Q: What surface of the target, a C2H2-type zinc finger protein, does this 63-residue minibinder cover?

Target: MITVNCRDILPIKSTLAVYTSDQVGAVPALKSREFMLAPIEDEEINAANVITAIKMFLASLGCERHFAVIQKNDVISVVALDGYKIDVPPQGVTDQFFSCVHCGYVTQFETMYKNHMKIHYL

Starting binder: NRRMAIIRMYRRKIIKFSKIVMRTVKKNGISKEDLRRSLRLLIMRLRNAQIFALQRLEAEEAN

The predicted pose of the binder on its target:
């Protein structure tokens, strides 16, 4: 069980939960300021893979350099540097999601979905 | 029927993953509201994946 602290990234908490859970093969459980990754097949989740997934997601948003990803035991914290605030447009409609059939990536933003699908150009 | 196979597969995923969410919530003392949020996210995600898979099937069968 891995916990990801999202206090500094609350606007992307749900989207990050989906992305990381898909990358490491886990089921996310949301809390108000964090989420947990539960294993599907009773296999331990590799924290290094979660950290890598978090960094890849932040890089896809163009803001990786603004965050430190710090592990302490089973808690991974995404900490904003120099008071950085994520500027993500608010979503007024939450029942329209874009989902990747290859890896289960889900976003409410069509632009982010299209950019993600480029990863599956093989 | 391939359409029904996709519908059944996602129904099984919803049931399986919902049990994992509920078990995780019980073990960690998560609030009723956090449980509701987690299940809502899971259901939306799997419903959207199901819709996308069915749309792909329709495109394949139209060719």
């Amino acid at each position: 069980m891995i916990t990801v602290n999202c206090r500094d990234i609350l606007p992307i908490k749900s989207t990050l939960a989906v992305y990381t859970s898909d990358q490491v093969g886990a089921v996310p459980a949301l809390k108000s300021r964090e989420f947990m990754l539960a294993p599907i097949e009773d296999e331990e989740i590799n924290a290094a893979n979660v950290i890598t997934a978090i960094k890849m997601f932040l890089a896809s948003l163009g803001c990786e350099r603004h965050f430190a990803v710090i592990q302490k035991n089973d808690v991974i914290s995404v900490v904003a540097l120099d008071g950085y605030k994520i500027d993500v447009p608010p979503q007024g409609v939450t029942d329209q999601f874009f989902s990747c059939v290859h890896c289960g990536y889900v976003t409410q933003f069509e632009t982010m979905y299209k950019n993600h699908m480029k990863i599956h150009y093989l | 029927n391939r359409r029904m196979a996709i519908i059944r597969m996602y129904r099984r995923k919803i049931i399986k993953f919902s049990k994992i969410v509920m078990r995780t919530v019980k073990k960690n003392g998560i609030s009723k509201e956090d449980l509701r949020r987690s299940l809502r996210l899971l259901i939306m995600r799997l419903r959207n994946a199901q819709i996308f898979a069915l749309q792909r099937l329709e495109a394949e069968e139209a060719n």

A: It covers a largely hydrophobic patch with charged residues nearby. Binder helix 1 lies against target V27, A29, M36 and I40, and helix 2 against target V18, L30, F97 and V106. The structures and binding effects here are computed, so treat them as plausible estimates rather than measurements.

Q: Each round builds on the best design so far, the current lead. What does V21L do in helix 1?

A: It is predicted to be beneficial and is carried forward. Valine only grazes target V27 and P28, whereas leucine rests against A29. Its extra reach probably fills a small hydrophobic gap.

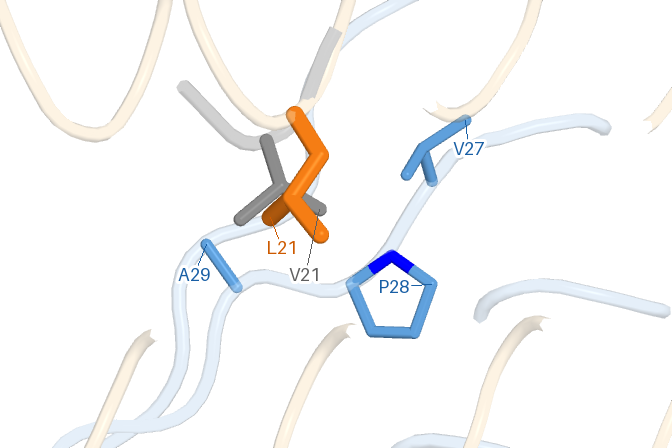
V21L beside target V27, P28 and A29, with the old side chain gray, the new one orange and target residues blue. These views use one predicted model apiece and draw its polar contacts as dashes; some don't hold up in repeat predictions, and the text doesn't count them.

Q: How about K16E in helix 1 with S38T in helix 2?

A: Predicted binding is much weaker. In the current lead, K16 forms a salt bridge with target E41, and S38 hydrogen-bonds to the backbone of target L30. The variant cannot be placed reliably. Charge repulsion or crowding by threonine's methyl group could be responsible.

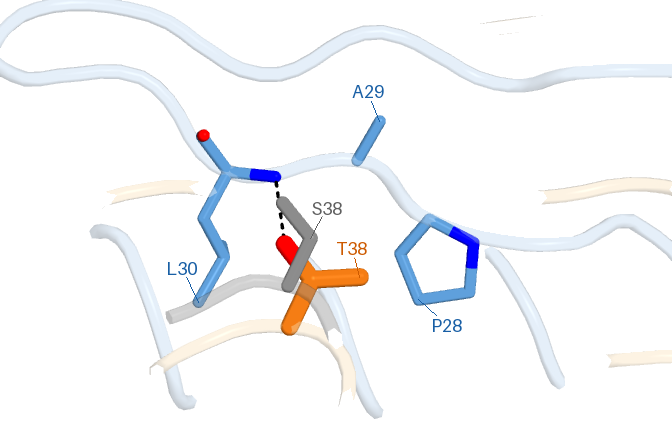
S38T near target P28, A29 and L30.

Q: And K16Y with M44R in helix 2?

A: This variant is expected to be a weaker binder, and its placement is uncertain. Tyrosine cannot form the salt bridge to target E41, while arginine puts a charge where methionine meets target F97. Either could matter.

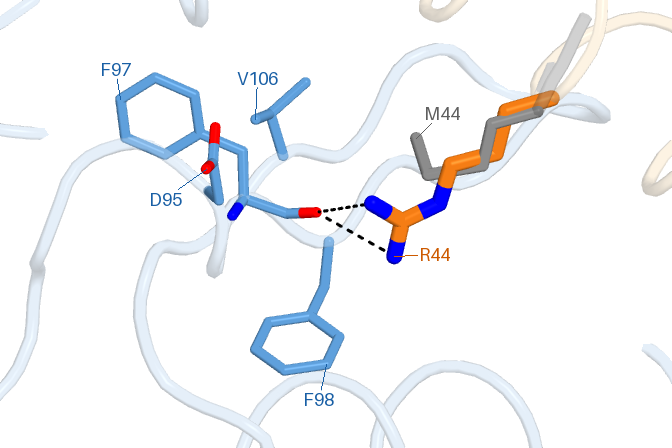
M44R with target D95, F97, F98 and V106.

Q: What happens with D34A in helix 2?

A: The mutation is predicted to be deleterious. Aspartate lies against target L30 and K31, and alanine may lose both that fit and an attraction to the lysine, though no dependable model of the complex emerges.

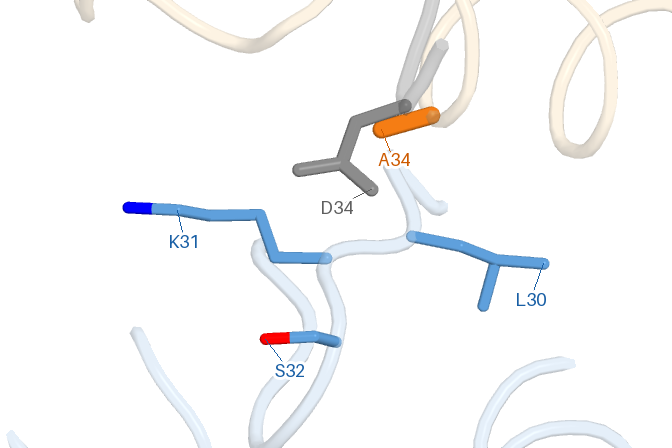
D34A beside target L30, K31 and S32.

Q: What about L21F?

A: It is predicted to be severely damaging. Leucine fits against target A29, but with phenylalanine the binder has no convincing placement. The rigid ring may be too bulky.

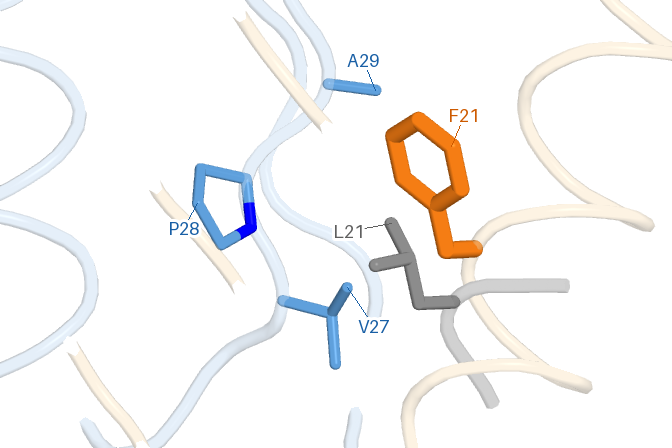
L21F near target V27, P28 and A29.

Q: How does F17Q in helix 1 fare?

A: Predicted binding is much stronger, making this the current lead. Both side chains touch target V27 and I40. Binder L21 gains contact with target V27, and binder R45 exchanges its salt bridge to target D22 for packing and a backbone hydrogen bond with target S21. The slimmer glutamine may let the helices settle differently, but its own contacts do not explain the gain.

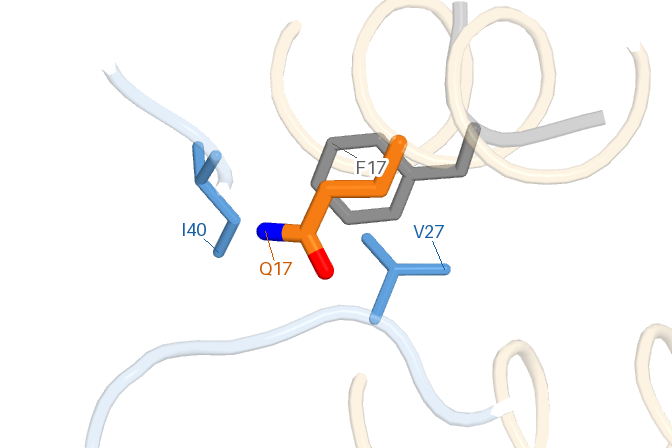
F17Q against target V27 and I40.

Q: What do N48R and I51L do in helix 2?

A: Together they are predicted to be neutral and are not kept. N48 touches target Y105 and V106, hydrogen-bonding to the latter's backbone; arginine instead bonds to target T94, Q96 and Q108. Binder position 51 moves from target G104 to F97. One set of contacts seems to replace another of similar worth.

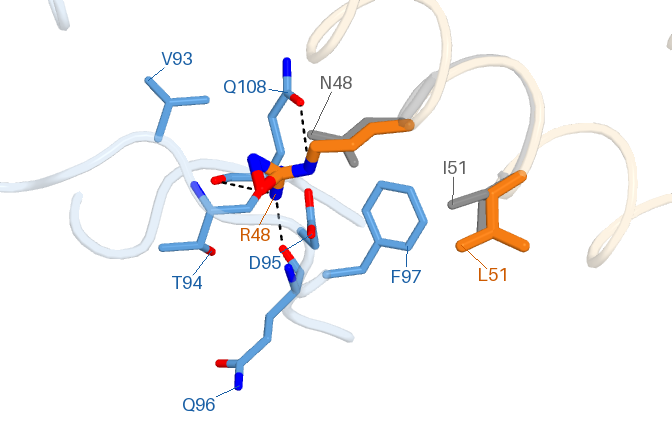
N48R and I51L near target T94, Q96, F97 and Q108, with the old binder laid onto the new pose.

Q: And L21R?

A: The variant is expected to be a far weaker binder. Leucine sits against target V27 and A29, a nonpolar spot that probably suits a long, charged side chain poorly. No reliable arrangement is predicted with arginine.

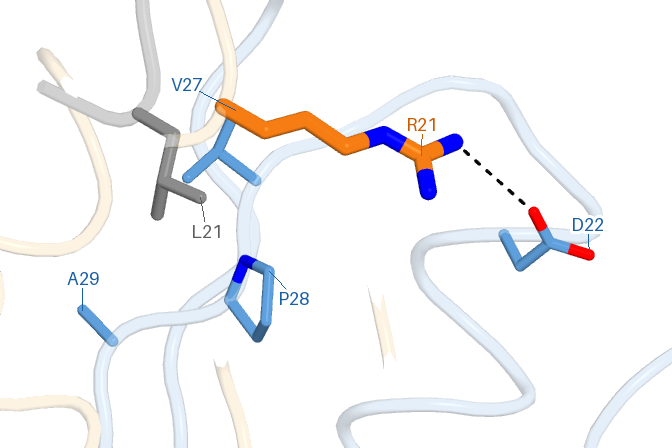
L21R with target D22, V27, P28 and A29.

Q: What follows from D34M with R47E, both in helix 2?

A: The pair is predicted to be highly deleterious. Methionine retains aspartate's contacts with target L30 and K31, while glutamate loses arginine's faint touch on target V106. The binder shifts, losing hydrogen bonds from its R45 and N48 to the target backbone. Neither mutation can be blamed alone.

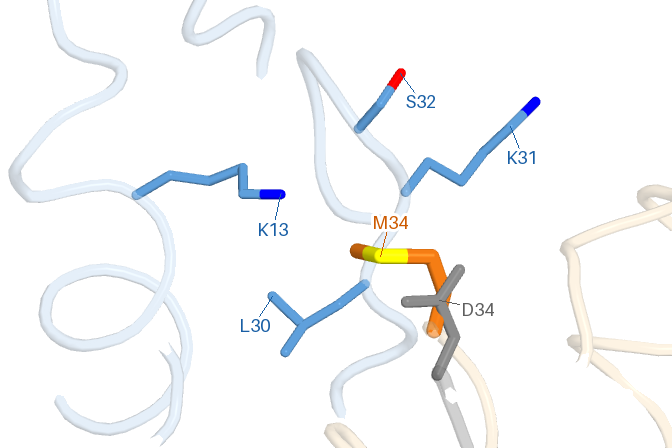
D34M near target K13, L30, K31 and S32.

Q: How about N28V in helix 1?

A: Predicted binding is far weaker. Either residue touches target M36, but binder I30 loses that methionine, and binder R45 loses its packing and backbone hydrogen bond with target S21. Valine's branching may disturb the helix end and adjoining loop.

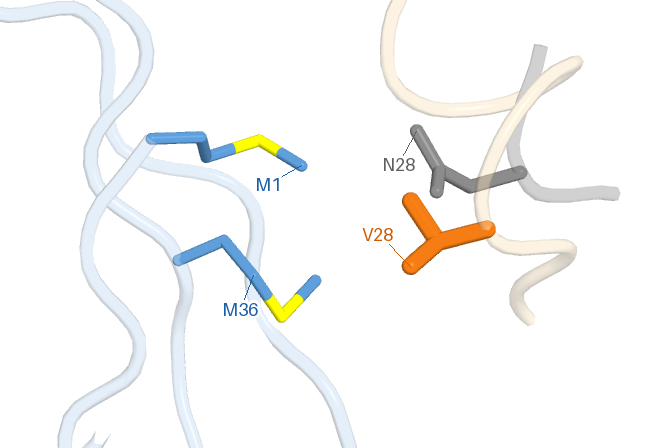
N28V beside target M1 and M36.

Q: What does R36A in helix 2 change?

A: It is predicted to be tolerated, with no clear gain, so the current lead stays. Neither side chain engages the target consistently, which may explain the indifference, although binder I30 loses contact with target M36.

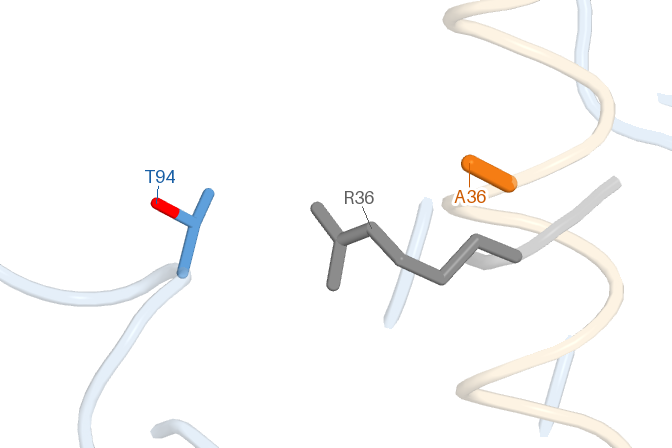
R36A shown with target T94.

Q: And I30K, in the loop between the helices?

A: This mutation is predicted to be very damaging. Isoleucine rests on target K31 and M36, whereas lysine finds no lasting partner, perhaps because target K31 repels it. Binder N48 also loses its hydrogen bond to the backbone of target V106.

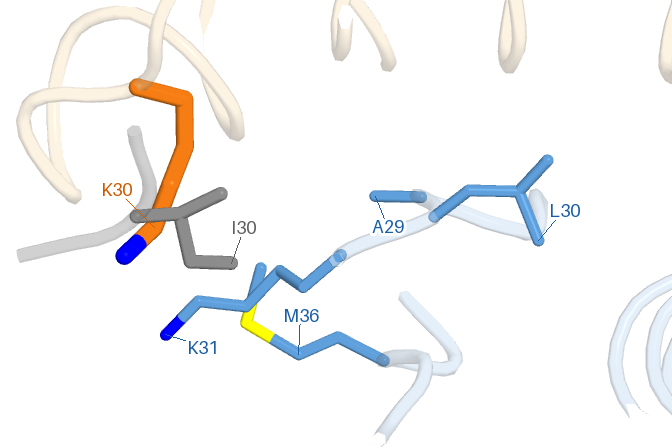
I30K near target A29, L30, K31 and M36.

Q: What about the round pairing L35G and R37E in helix 2?

A: The combination is predicted to be advantageous, and both mutations are carried forward. Binder position 35 has no persistent target contact before or after. R37 only brushes target L30 and V93, while glutamate settles against L30. The binder shifts: its M44 gains target V93 and T94, and its N48 switches backbone partner from target V106 to T94. That repositioning may help, but neither mutation is isolated.

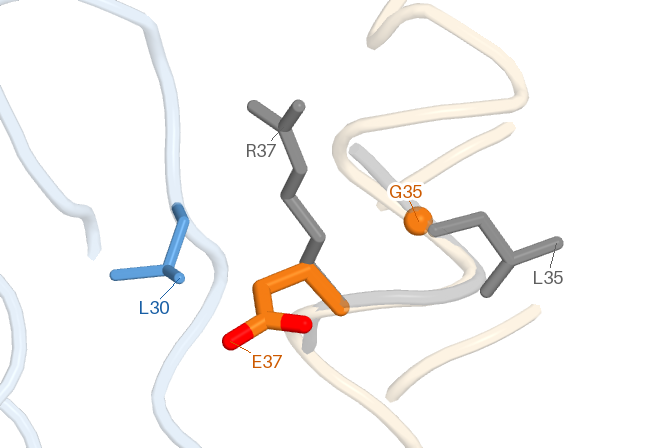
R37E and L35G with target L30, the old binder laid onto the new pose.

Q: How do I20S and N28I fare in helix 1?

A: Predicted binding is weaker. I20 covers target V27 and I40; serine gives up V27 but hydrogen-bonds to the target backbone at P39 and I40. Binder position 28 keeps target M36 and adds M1. Lost hydrophobic cover, or branching at position 28 again, may outweigh the additions.

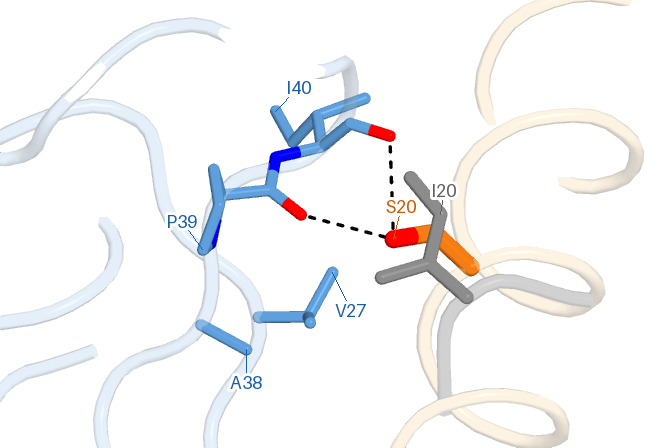
I20S beside target V27, A38, P39 and I40.

Q: And T24M in the same helix?

A: It is predicted to be neutral and is not retained. Threonine touches target M1, and methionine also reaches V27, A29, M36, L37 and A38. The contacts do not explain why this broader packing brings no gain.

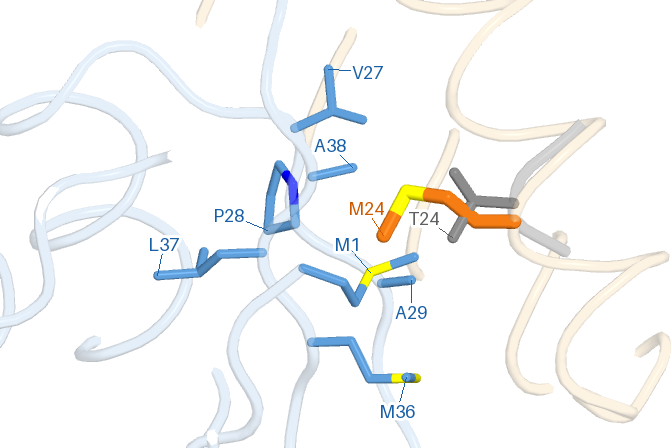
T24M among target M1, V27, A29, M36, L37 and A38.

Q: What do E37W and Q55L do in helix 2?

A: Predicted binding is about the same, so the current lead stands. Tryptophan keeps glutamate's contact with target L30, adds D95, F97 and Q108, and hydrogen-bonds to S14. Binder position 55 skims target C103 instead of F97. The binder moves, and its L41 and M44 trade target V93 for F97, so gains and losses may cancel.

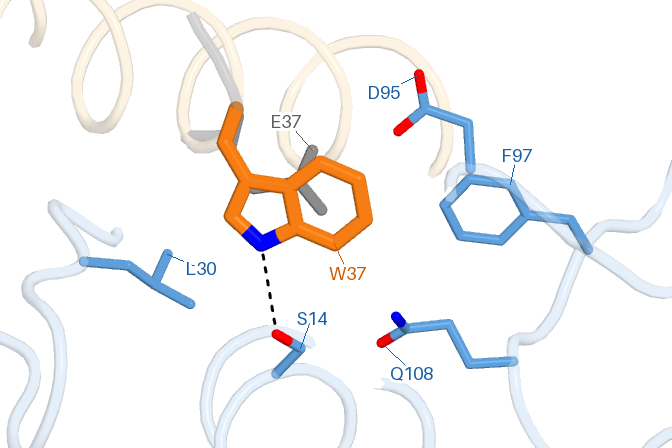
E37W near target S14, L30, D95, F97 and Q108, with the old binder laid onto the new pose.

Q: How about L21I?

A: This variant is expected to be a weaker binder. Isoleucine keeps target V27 but loses A29, suggesting that where the side chain branches matters even at equal size.

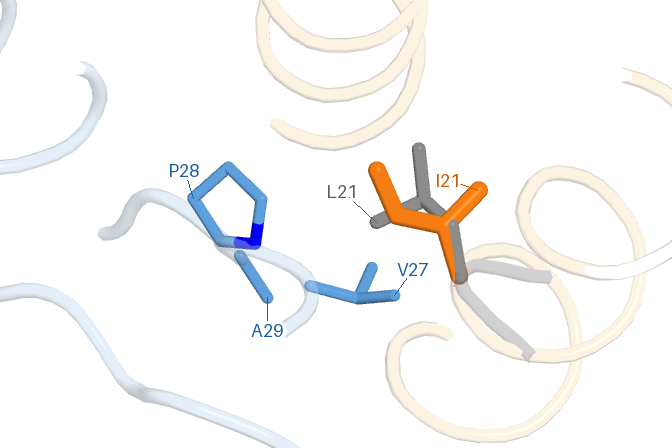
L21I beside target V27, P28 and A29.

Q: And L21K?

A: It is predicted to be strongly deleterious. Leucine's fit against target V27 and A29 gives way to an uncertain complex. As with arginine, burying a charge here is probably costly.

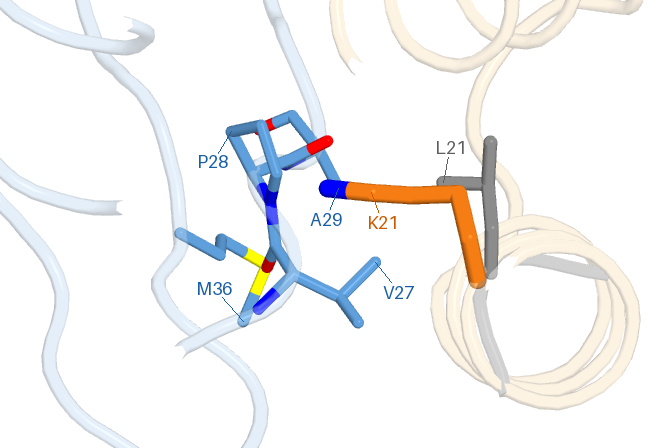
L21K near target V27, P28, A29 and M36, with the variant laid onto the earlier design's pose.

Q: Which design ranks best overall?

A: The one carrying F17Q, V21L, L35G and R37E. It is expected to be a much stronger binder than the start, and its interface is modelled with confidence.

Final binder: NRRMAIIRMYRRKIIKQSKILMRTVKKNGISKEDGRESLRLLIMRLRNAQIFALQRLEAEEAN

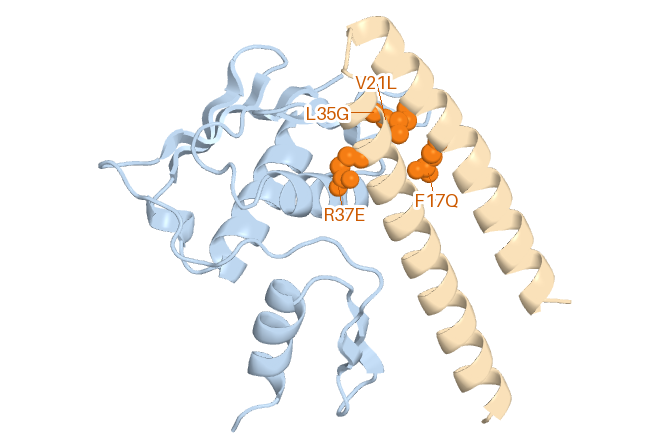
The final complex, with the target pale blue, the binder pale orange and side chains that differ from the start as orange spheres.

Q: What does this target want from a binder?

A: On helix 1, the predictions favor aliphatic I20 and L21 over target V27, A29 and I40, and glutamine over phenylalanine at 17. They support keeping N28 against target M36 and hydrophobic I30 in the loop. A positive K16 opposite target E41 also looks useful, though that evidence comes from paired mutations.

On helix 2, they favor D34 beside target K31, and G35 with E37 as a pair. In the final model, binder L41, M44, I51 and F52 supply hydrophobic packing across target V18, L30, V93, F97 and V106, while binder S38, R45 and N48 supply hydrogen bonds.

The predictions disfavor charged, aromatic or beta-branched residues at binder position 21, valine at 28, lysine at 30 and alanine at 34. Larger side chains at 24, 37 and 48 add contacts without improving the variants that carry them, so fit appears to matter more than reach.